# Designing a minibinder for a DUF3243 domain-containing protein from Bacilli

Target sequence: MGLLQNWEQWTSFLGKQVSDAKESGMPNKMIEKAAVQIGEYLAKNVDPQNEQERVLSDLWSVAEKDEKQAIASCIMKLVQNKPQH

Starting binder: MVEEIEDGLAELLTQIIALKVEIANAPSSAKALAHARSKLEYSRRKLKELRELIKKEEDEYERRMFERMAEQMARDLEEIRRRIEELERRAREQ

Here is the predicted structure of the unmutated complex.
């Protein structure tokens, strides 16, 4: 899966998804709910392709619900603060 | 009603992003394309149901906000549909 092989490509893709959702008017709370659901989808269906994804996958595997929400929130902030090149 | 629409739209965004991930590497197997097609059709049905709920929202500001979100999702699903059709065409030519 090409989007997940490179951490920069993956975070750029996520940043675009967050940006597009915000432009359509979606509140952050709705985007965060989707982010948690995407995390669950990836944990179930996609193996990590790099060390960054491996660390996140390991954290996710032991995280409680509120901790998963915190991880997703941090990822949203991270991808919004990156230049989209 | 607002909470139901919000929850449904968040779930649909999740489905759309997952579909984008699944088709990003141009899958060519019939099994992978059939799964993507099935998820697309489910997502289109969900959007139709949400649009019916959105029509019933009495607050004009909230209704217009949800309509903009649904319109963007409709555009995303149409782009995904076109990509899946192209991938299906390529697979048949092999």
């Amino acid at each position: 899966m090409g989007l997940l092989q490179n951490w920069e490509q993956w975070t750029s893709f996520l940043g675009k998804q967050v940006s597009d959702a915000k432009e359509s008017g979606m509140p952050n709370k709705m985007i965060e709910k989707a982010a948690v659901q995407i995390g669950e989808y990836l944990a179930k269906n996609v193996d990590p392709q790099n060390e960054q994804e491996r660390v996140l996958s390991d954290l996710w595997s032991v995280a409680e619900k509120d901790e998963k929400q915190a991880i997703a929130s941090c990822i949203m902030k991270l991808v919004q603060n990156k230049p989209q090149h | 009603m607002v909470e139901e629409i919000e929850d449904g739209l968040a779930e649909l965004l999740t489905q759309i992003i997952a579909l984008k991930v699944e088709i990003a590497n141009a899958p060519s197997s019939a099994k992978a394309l059939a799964h993507a097609r099935s998820k697309l059709e489910y997502s289109r049905r969900k959007l139709k149901e949400l649009r019916e709920l959105i029509k019933k929202e009495e607050d004009e500001y909230e209704r217009r906000m949800f309509e903009r979100m649904a319109e963007q999702m409709a555009r995303d699903l149409e782009e995904i549909r076109r990509r899946i059709e192209e991938l299906e065409r390529r697979a048949r030519e092999q």

All structures and outcomes here are computational predictions, not measurements.

## Mutant 1

Problem: In the starting binder, our first reference, E22 hydrogen-bonds to target Y41, while loop residue N25 touches target M1 and hydrogen-bonds to the G2 backbone. What does E22I+N25L do?

Solution: It is expected to reduce affinity. I22 only grazes Y41, and L25 shifts to target L4. Neither side chain can hydrogen-bond, but the contacts do not settle which change matters.

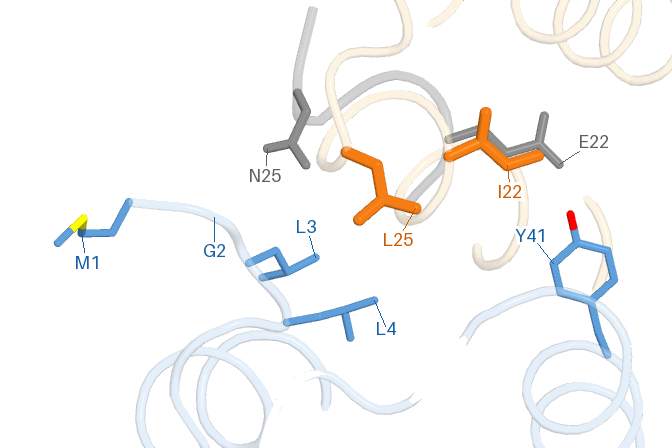
E22I+N25L near target M1, G2, L4 and Y41, with old side chains gray, new ones orange and target residues blue. Only one of the repeated predictions is pictured each time, with dashes for its possible hydrogen bonds; the discussion ignores those that don't recur across predictions.

## Mutant 2

Problem: On binder helix 1, A18 meets target Y41 and V21 lies against target W10 and F13; N25 touches target M1. How does A18E+V21T+N25L fare?

Solution: It ranks far lower. E18 and L25 keep those partners, but T21 scarcely reaches the aromatic rings, and binder E22 stops packing against Y41. Polar threonine probably suits this greasy patch less than valine.

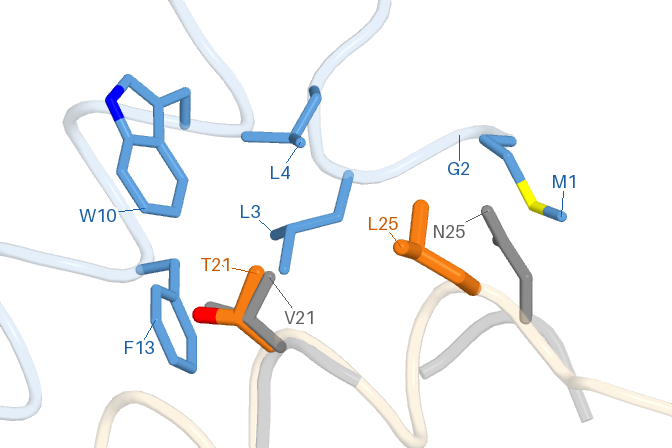
V21T and N25L beside target M1, W10 and F13.

## Mutant 3

Problem: Binder E22 hydrogen-bonds to target Y41, and M65, on helix 3, brushes target S24 and G25. What follows from E22V+M65L?

Solution: Predicted binding is essentially unchanged, so the reference stays. V22 largely leaves Y41, while L65 settles against G25. Either the hydrogen bond is dispensable or the new packing offsets its loss.

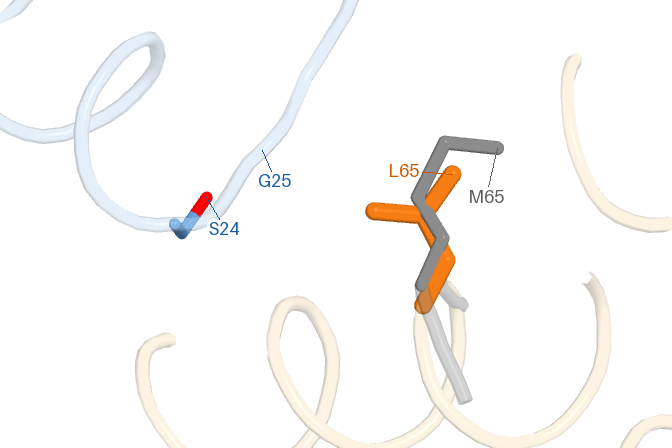
M65L beside target S24 and G25.

## Mutant 4

Problem: Binder L9 rests on target M30. T14 contacts target Q37 and I38, hydrogen-bonding to Q37 and the A34 backbone. What is the effect of L9A+T14V?

Solution: The predicted effect is strongly negative. V14 fits against A34, Q37 and I38 without hydrogen bonds, while A9 hardly reaches M30. Alanine is probably too short to cover that methionine.

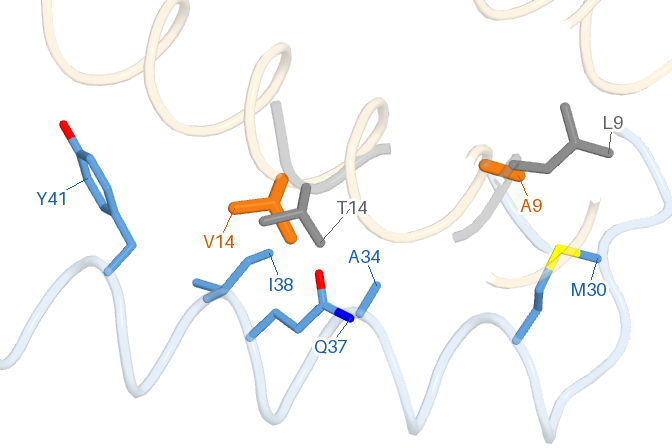
L9A+T14V with target M30, A34, Q37 and I38.

## Mutant 5

Problem: Binder L9 touches target M30, A10 touches target K33, and T14 hydrogen-bonds to target A34 and Q37. How does L9I+A10V+T14V compare?

Solution: It is expected to enhance affinity and becomes the reference. I9 retains M30, V10 spans M30, K33 and A34, and V14 lies against A34, Q37 and I38. Mutant 4 also carries T14V, so the difference between them lies at positions 9 and 10, where larger branched side chains plausibly cover the target helix better.

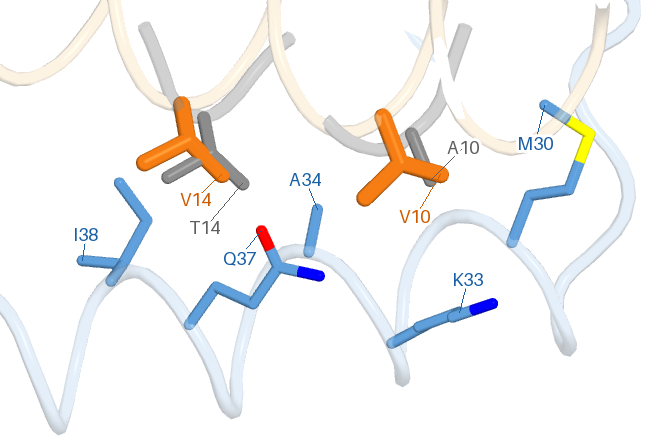
A10V and T14V against target M30, K33, A34, Q37 and I38.

## Mutant 6

Problem: Binder E6 touches target M30, V14 contacts target A34, Q37 and I38, and N25 now only skims target M1 and G2. What does E6R+V14A+N25F do?

Solution: It ranks about level with the reference. R6 keeps M30, A14 retains only Q37, and F25 reaches target M1, L4 and V46. The salt bridge from binder D7 to target K33 disappears. The phenylalanine's gains may balance these losses.

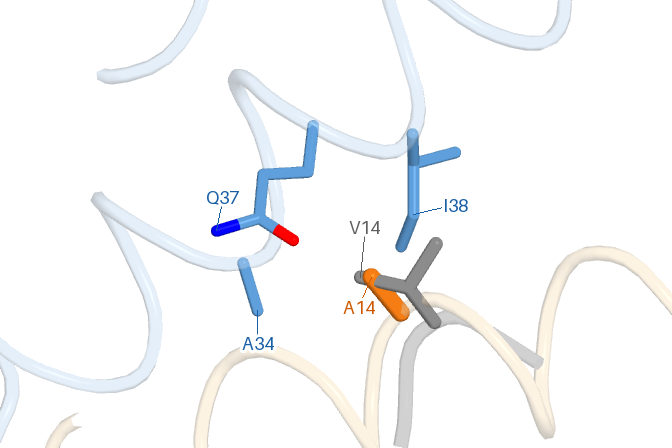
V14A facing target A34, Q37 and I38.

## Mutant 7

Problem: Binder L13 sits against target M26. On helix 3, R68 brushes target S24, and M69 covers target S24, M26 and M30. How does L13A+R68K+M69R fare?

Solution: It is a much poorer predicted binder. K68 hydrogen-bonds to the target E23 backbone, but A13 has no stable contact and R69 makes only glancing ones. Stripping hydrophobic cover from M26 and M30 is the likely cost.

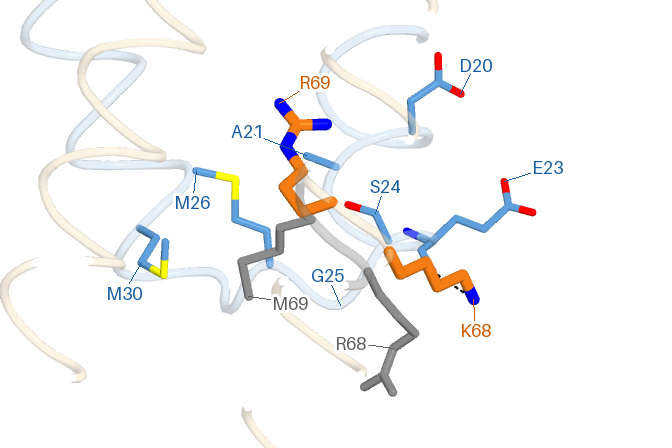
R68K and M69R near target E23, S24, M26 and M30.

## Mutant 8

Problem: Binder V10 nestles among target M30, K33 and A34, and A18 meets target Y41. What happens with V10M+A18V?

Solution: The pair is predicted to diminish binding. M10 extends to target Q37 and V18 keeps Y41, but binder D7 loses its salt bridge to K33 and binder Q72 leaves target S24. The added bulk may unsettle neighbouring contacts.

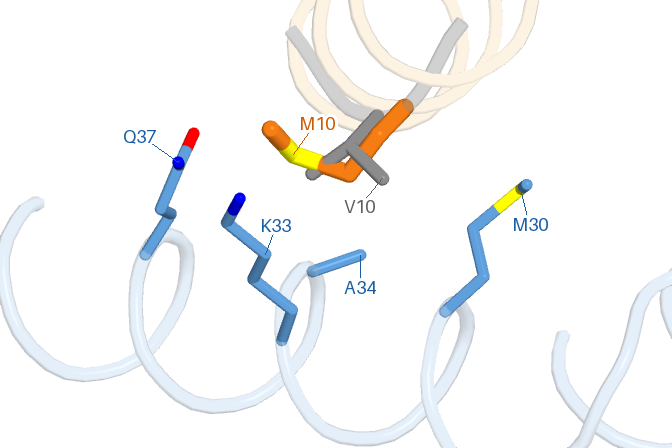
V10M among target M30, K33, A34 and Q37.

## Mutant 9

Problem: Binder V14 contacts target A34, Q37 and I38, while N25 skims target M1 and G2, and R68 skims target S24. What does V14K+N25H+R68Y do?

Solution: It ranks far lower. The binder cannot be placed with confidence, so its contacts are unknown. A long, charged lysine may be hard to accommodate where threonine, valine and alanine fit, but the other mutations could contribute.

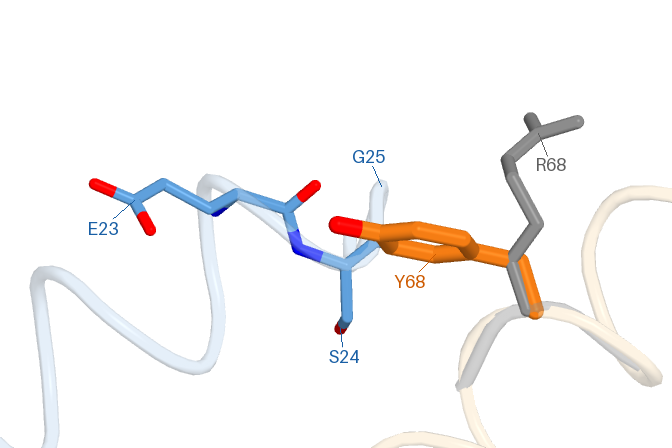
R68Y near target E23, S24 and G25, with the mutant laid onto the reference's pose.

## Mutant 10

Problem: Binder V10 contacts target M30, K33 and A34, and R68 lightly touches target S24. What is the effect of V10D+R68E?

Solution: Affinity is expected to fall sharply. E68 rests against S24, but D10 makes only faint contacts and no salt bridge to K33. Binder V21 also loses target F13. The site around position 10 appears to favor nonpolar packing, despite the nearby lysine.

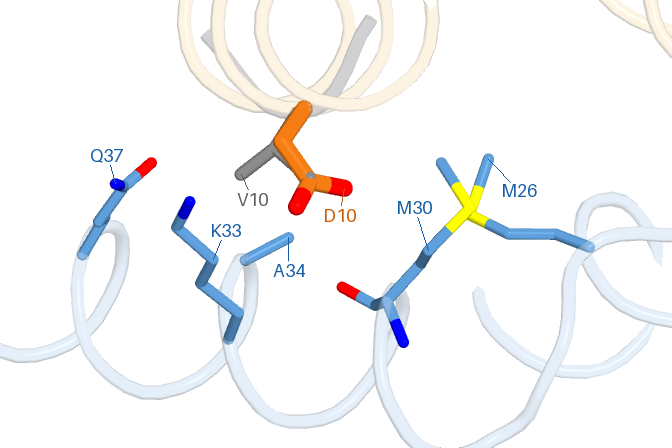
V10D near target M30, K33, A34 and Q37.

## Mutant 11

Problem: Binder N25 grazes target M1 and G2, while K48, on helix 2, has no lasting target contact. How does N25L+K48R compare?

Solution: The predicted effect is neutral. Neither new side chain engages the target steadily, which suggests that both are peripheral here.

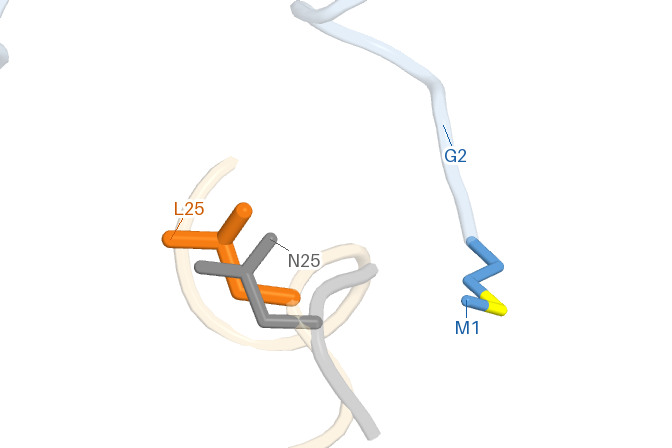
N25L near target M1 and G2.

## Mutant 12

Problem: Binder V10 lies against target M30, K33 and A34, and A18 against target Y41. What follows from V10A+A18V?

Solution: It is predicted to diminish binding greatly. V18 keeps Y41, but A10 just brushes M30 and A34. Mutant 8 shares A18V and loses less, so alanine is poorer than methionine at position 10, probably because it leaves the site underfilled.

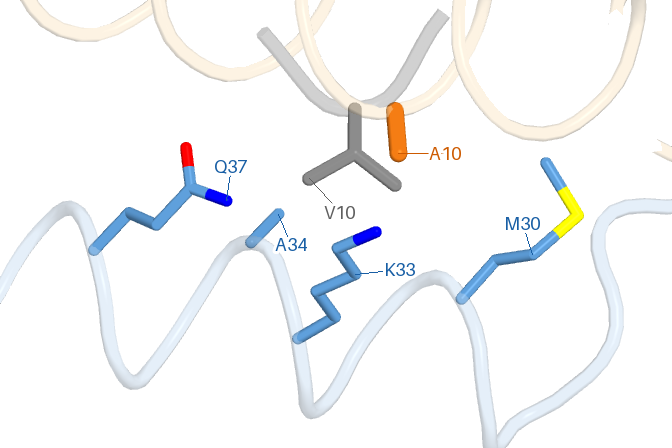
V10A facing target M30, K33 and A34.

## Mutant 13

Problem: Binder E6 touches target M30, A18 touches target Y41, and E22 hydrogen-bonds to that tyrosine. How does E6K+A18G+E22Q fare?

Solution: This is a poorer predicted binder. K6 keeps M30, but G18 and Q22 largely release Y41, although binder K39 gains a hydrogen bond to it. Glycine offers the ring no side chain and may also loosen the helix.

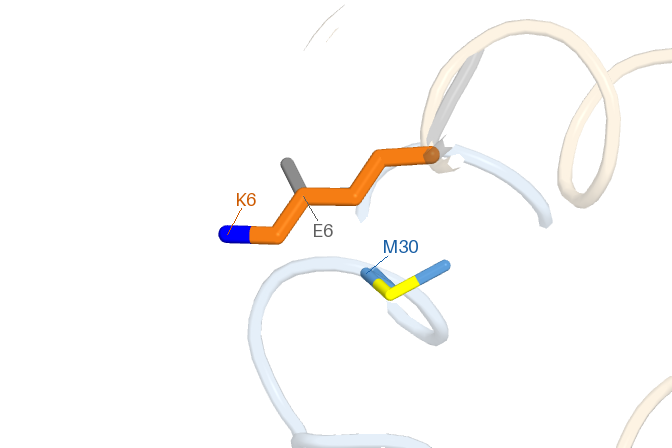
E6K beside target M30.

## Mutant 14

Problem: Binder I17 contacts target F13, Q17 and I38, and A18 meets target Y41. What does I17V+A18T do?

Solution: The predicted effect is positive, and this becomes the reference. Both residues keep their partners, while binder I9 gains target M26, E22 packs against Y41 again, and M69 gains target G25. Binder D76 is also no longer close to the like-charged target D20. The binder may seat more snugly, though neither mutation can be credited alone.

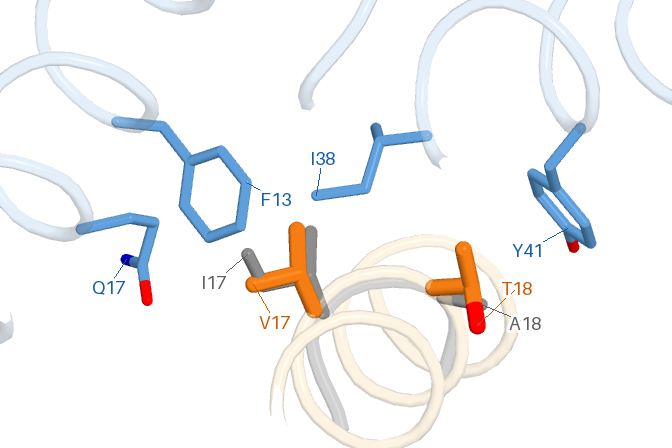
I17V+A18T against target F13, Q17, I38 and Y41.

## Mutant 15

Problem: Binder I9 touches target M26 and M30, V17 touches target F13, Q17 and I38, and A24 touches target L3. How does I9L+V17I+A24K compare?

Solution: Predicted affinity holds steady, and the reference stays. L9 loses M26, while I17 and K24 keep their partners. Positions 9 and 17 seem to tolerate similar aliphatic residues, hinting that T18 matters in mutant 14's gain.

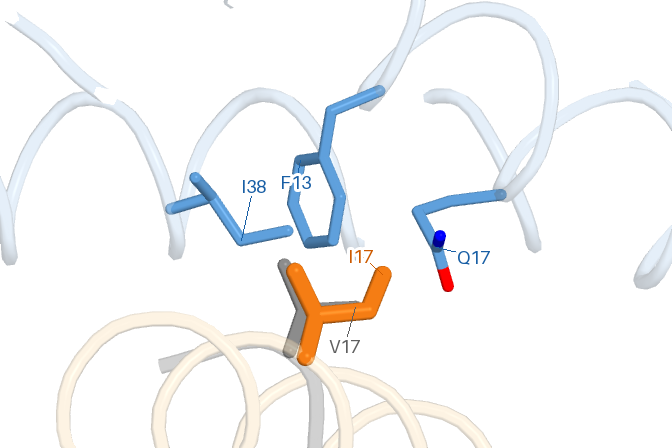
V17I among target F13, Q17 and I38.

## Mutant 16

Problem: Binder E22 hydrogen-bonds to target Y41 and lies against it, while R68 grazes target S24. What happens with E22D+R68K?

Solution: It ranks about the same. D22 preserves both interactions, binder K39 adds a hydrogen bond to Y41, and K68 remains marginal. Both swaps conserve charge, which probably explains the tolerance.

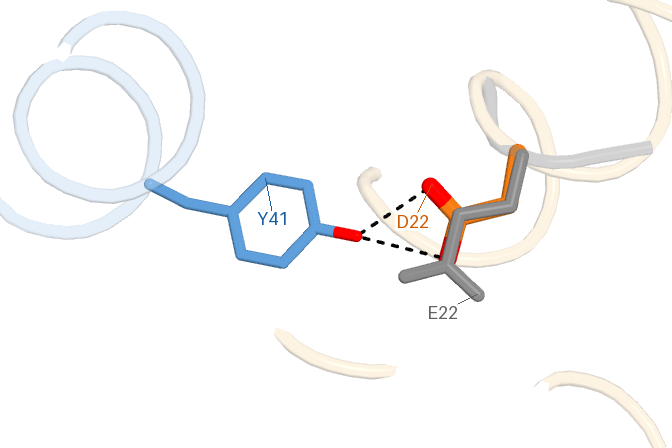
E22D beside target Y41.

## Mutant 17

Problem: Binder V10 contacts target M30, K33 and A34, and M69 covers target S24, G25 and M26. What is the effect of V10L+M69R?

Solution: It is expected to reduce affinity. L10 loses M30, R69 loses G25, and binder I9 and Q72 leave M26 and S24, respectively. Leucine's shape and arginine's charge may each disturb packing around the target methionines.

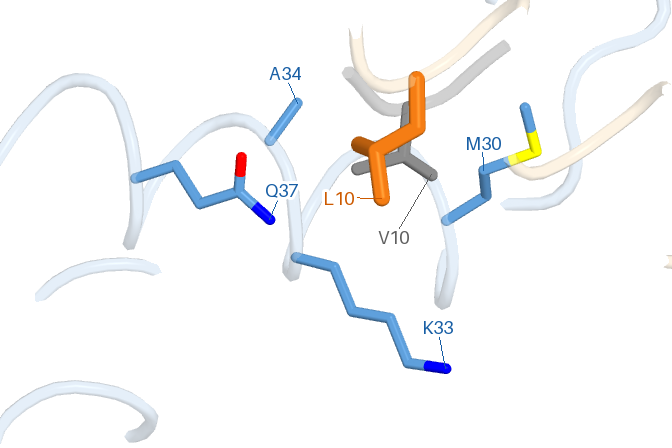
V10L near target M30, K33 and A34.

## What this target wants from a binder

The best design is mutant 14, which carries L9I+A10V+T14V+I17V+A18T. It ranks far higher than the start and has a confidently predicted interface.

Final binder: MVEEIEDGIVELLVQIVTLKVEIANAPSSAKALAHARSKLEYSRRKLKELRELIKKEEDEYERRMFERMAEQMARDLEEIRRRIEELERRAREQ

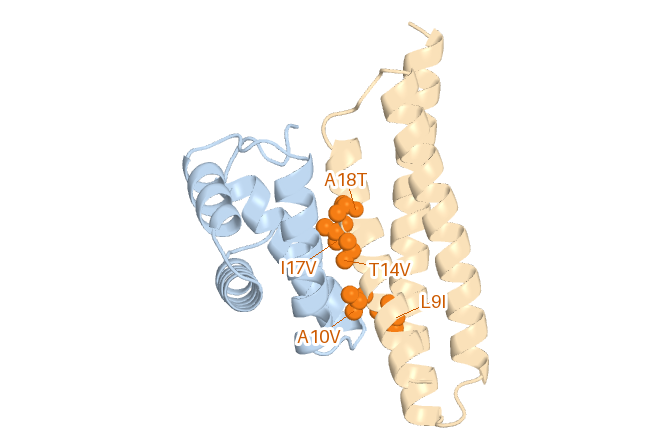
The final complex, with the target pale blue, the binder pale orange and side chains that differ from the start as orange spheres.

The predictions favor a largely nonpolar stripe along binder helix 1. Isoleucine or leucine at 9, valine at 10 and leucine at 13 cover target M26, M30, K33 and A34. A compact residue at 14 faces target A34, Q37 and I38, while valine or isoleucine at 17 and valine at 21 meet the patch around target F13.

Target Y41 is well served by binder T18 and an acidic residue at 22, although that hydrogen bond is not always needed. Binder K20 hydrogen-bonds to target Q17 but goes untested. On helix 3, the predictions favor keeping M69 over target S24, G25 and M26. Binder positions 24, 25 and 48 appear more forgiving.

Most mutations are tested in groups, so individual blame is inferred. With that caution, the predictions argue against alanine at 9, 10 or 13, longer side chains at 10, glycine at 18, threonine at 21, and charge at 10, 14, 18 or 69.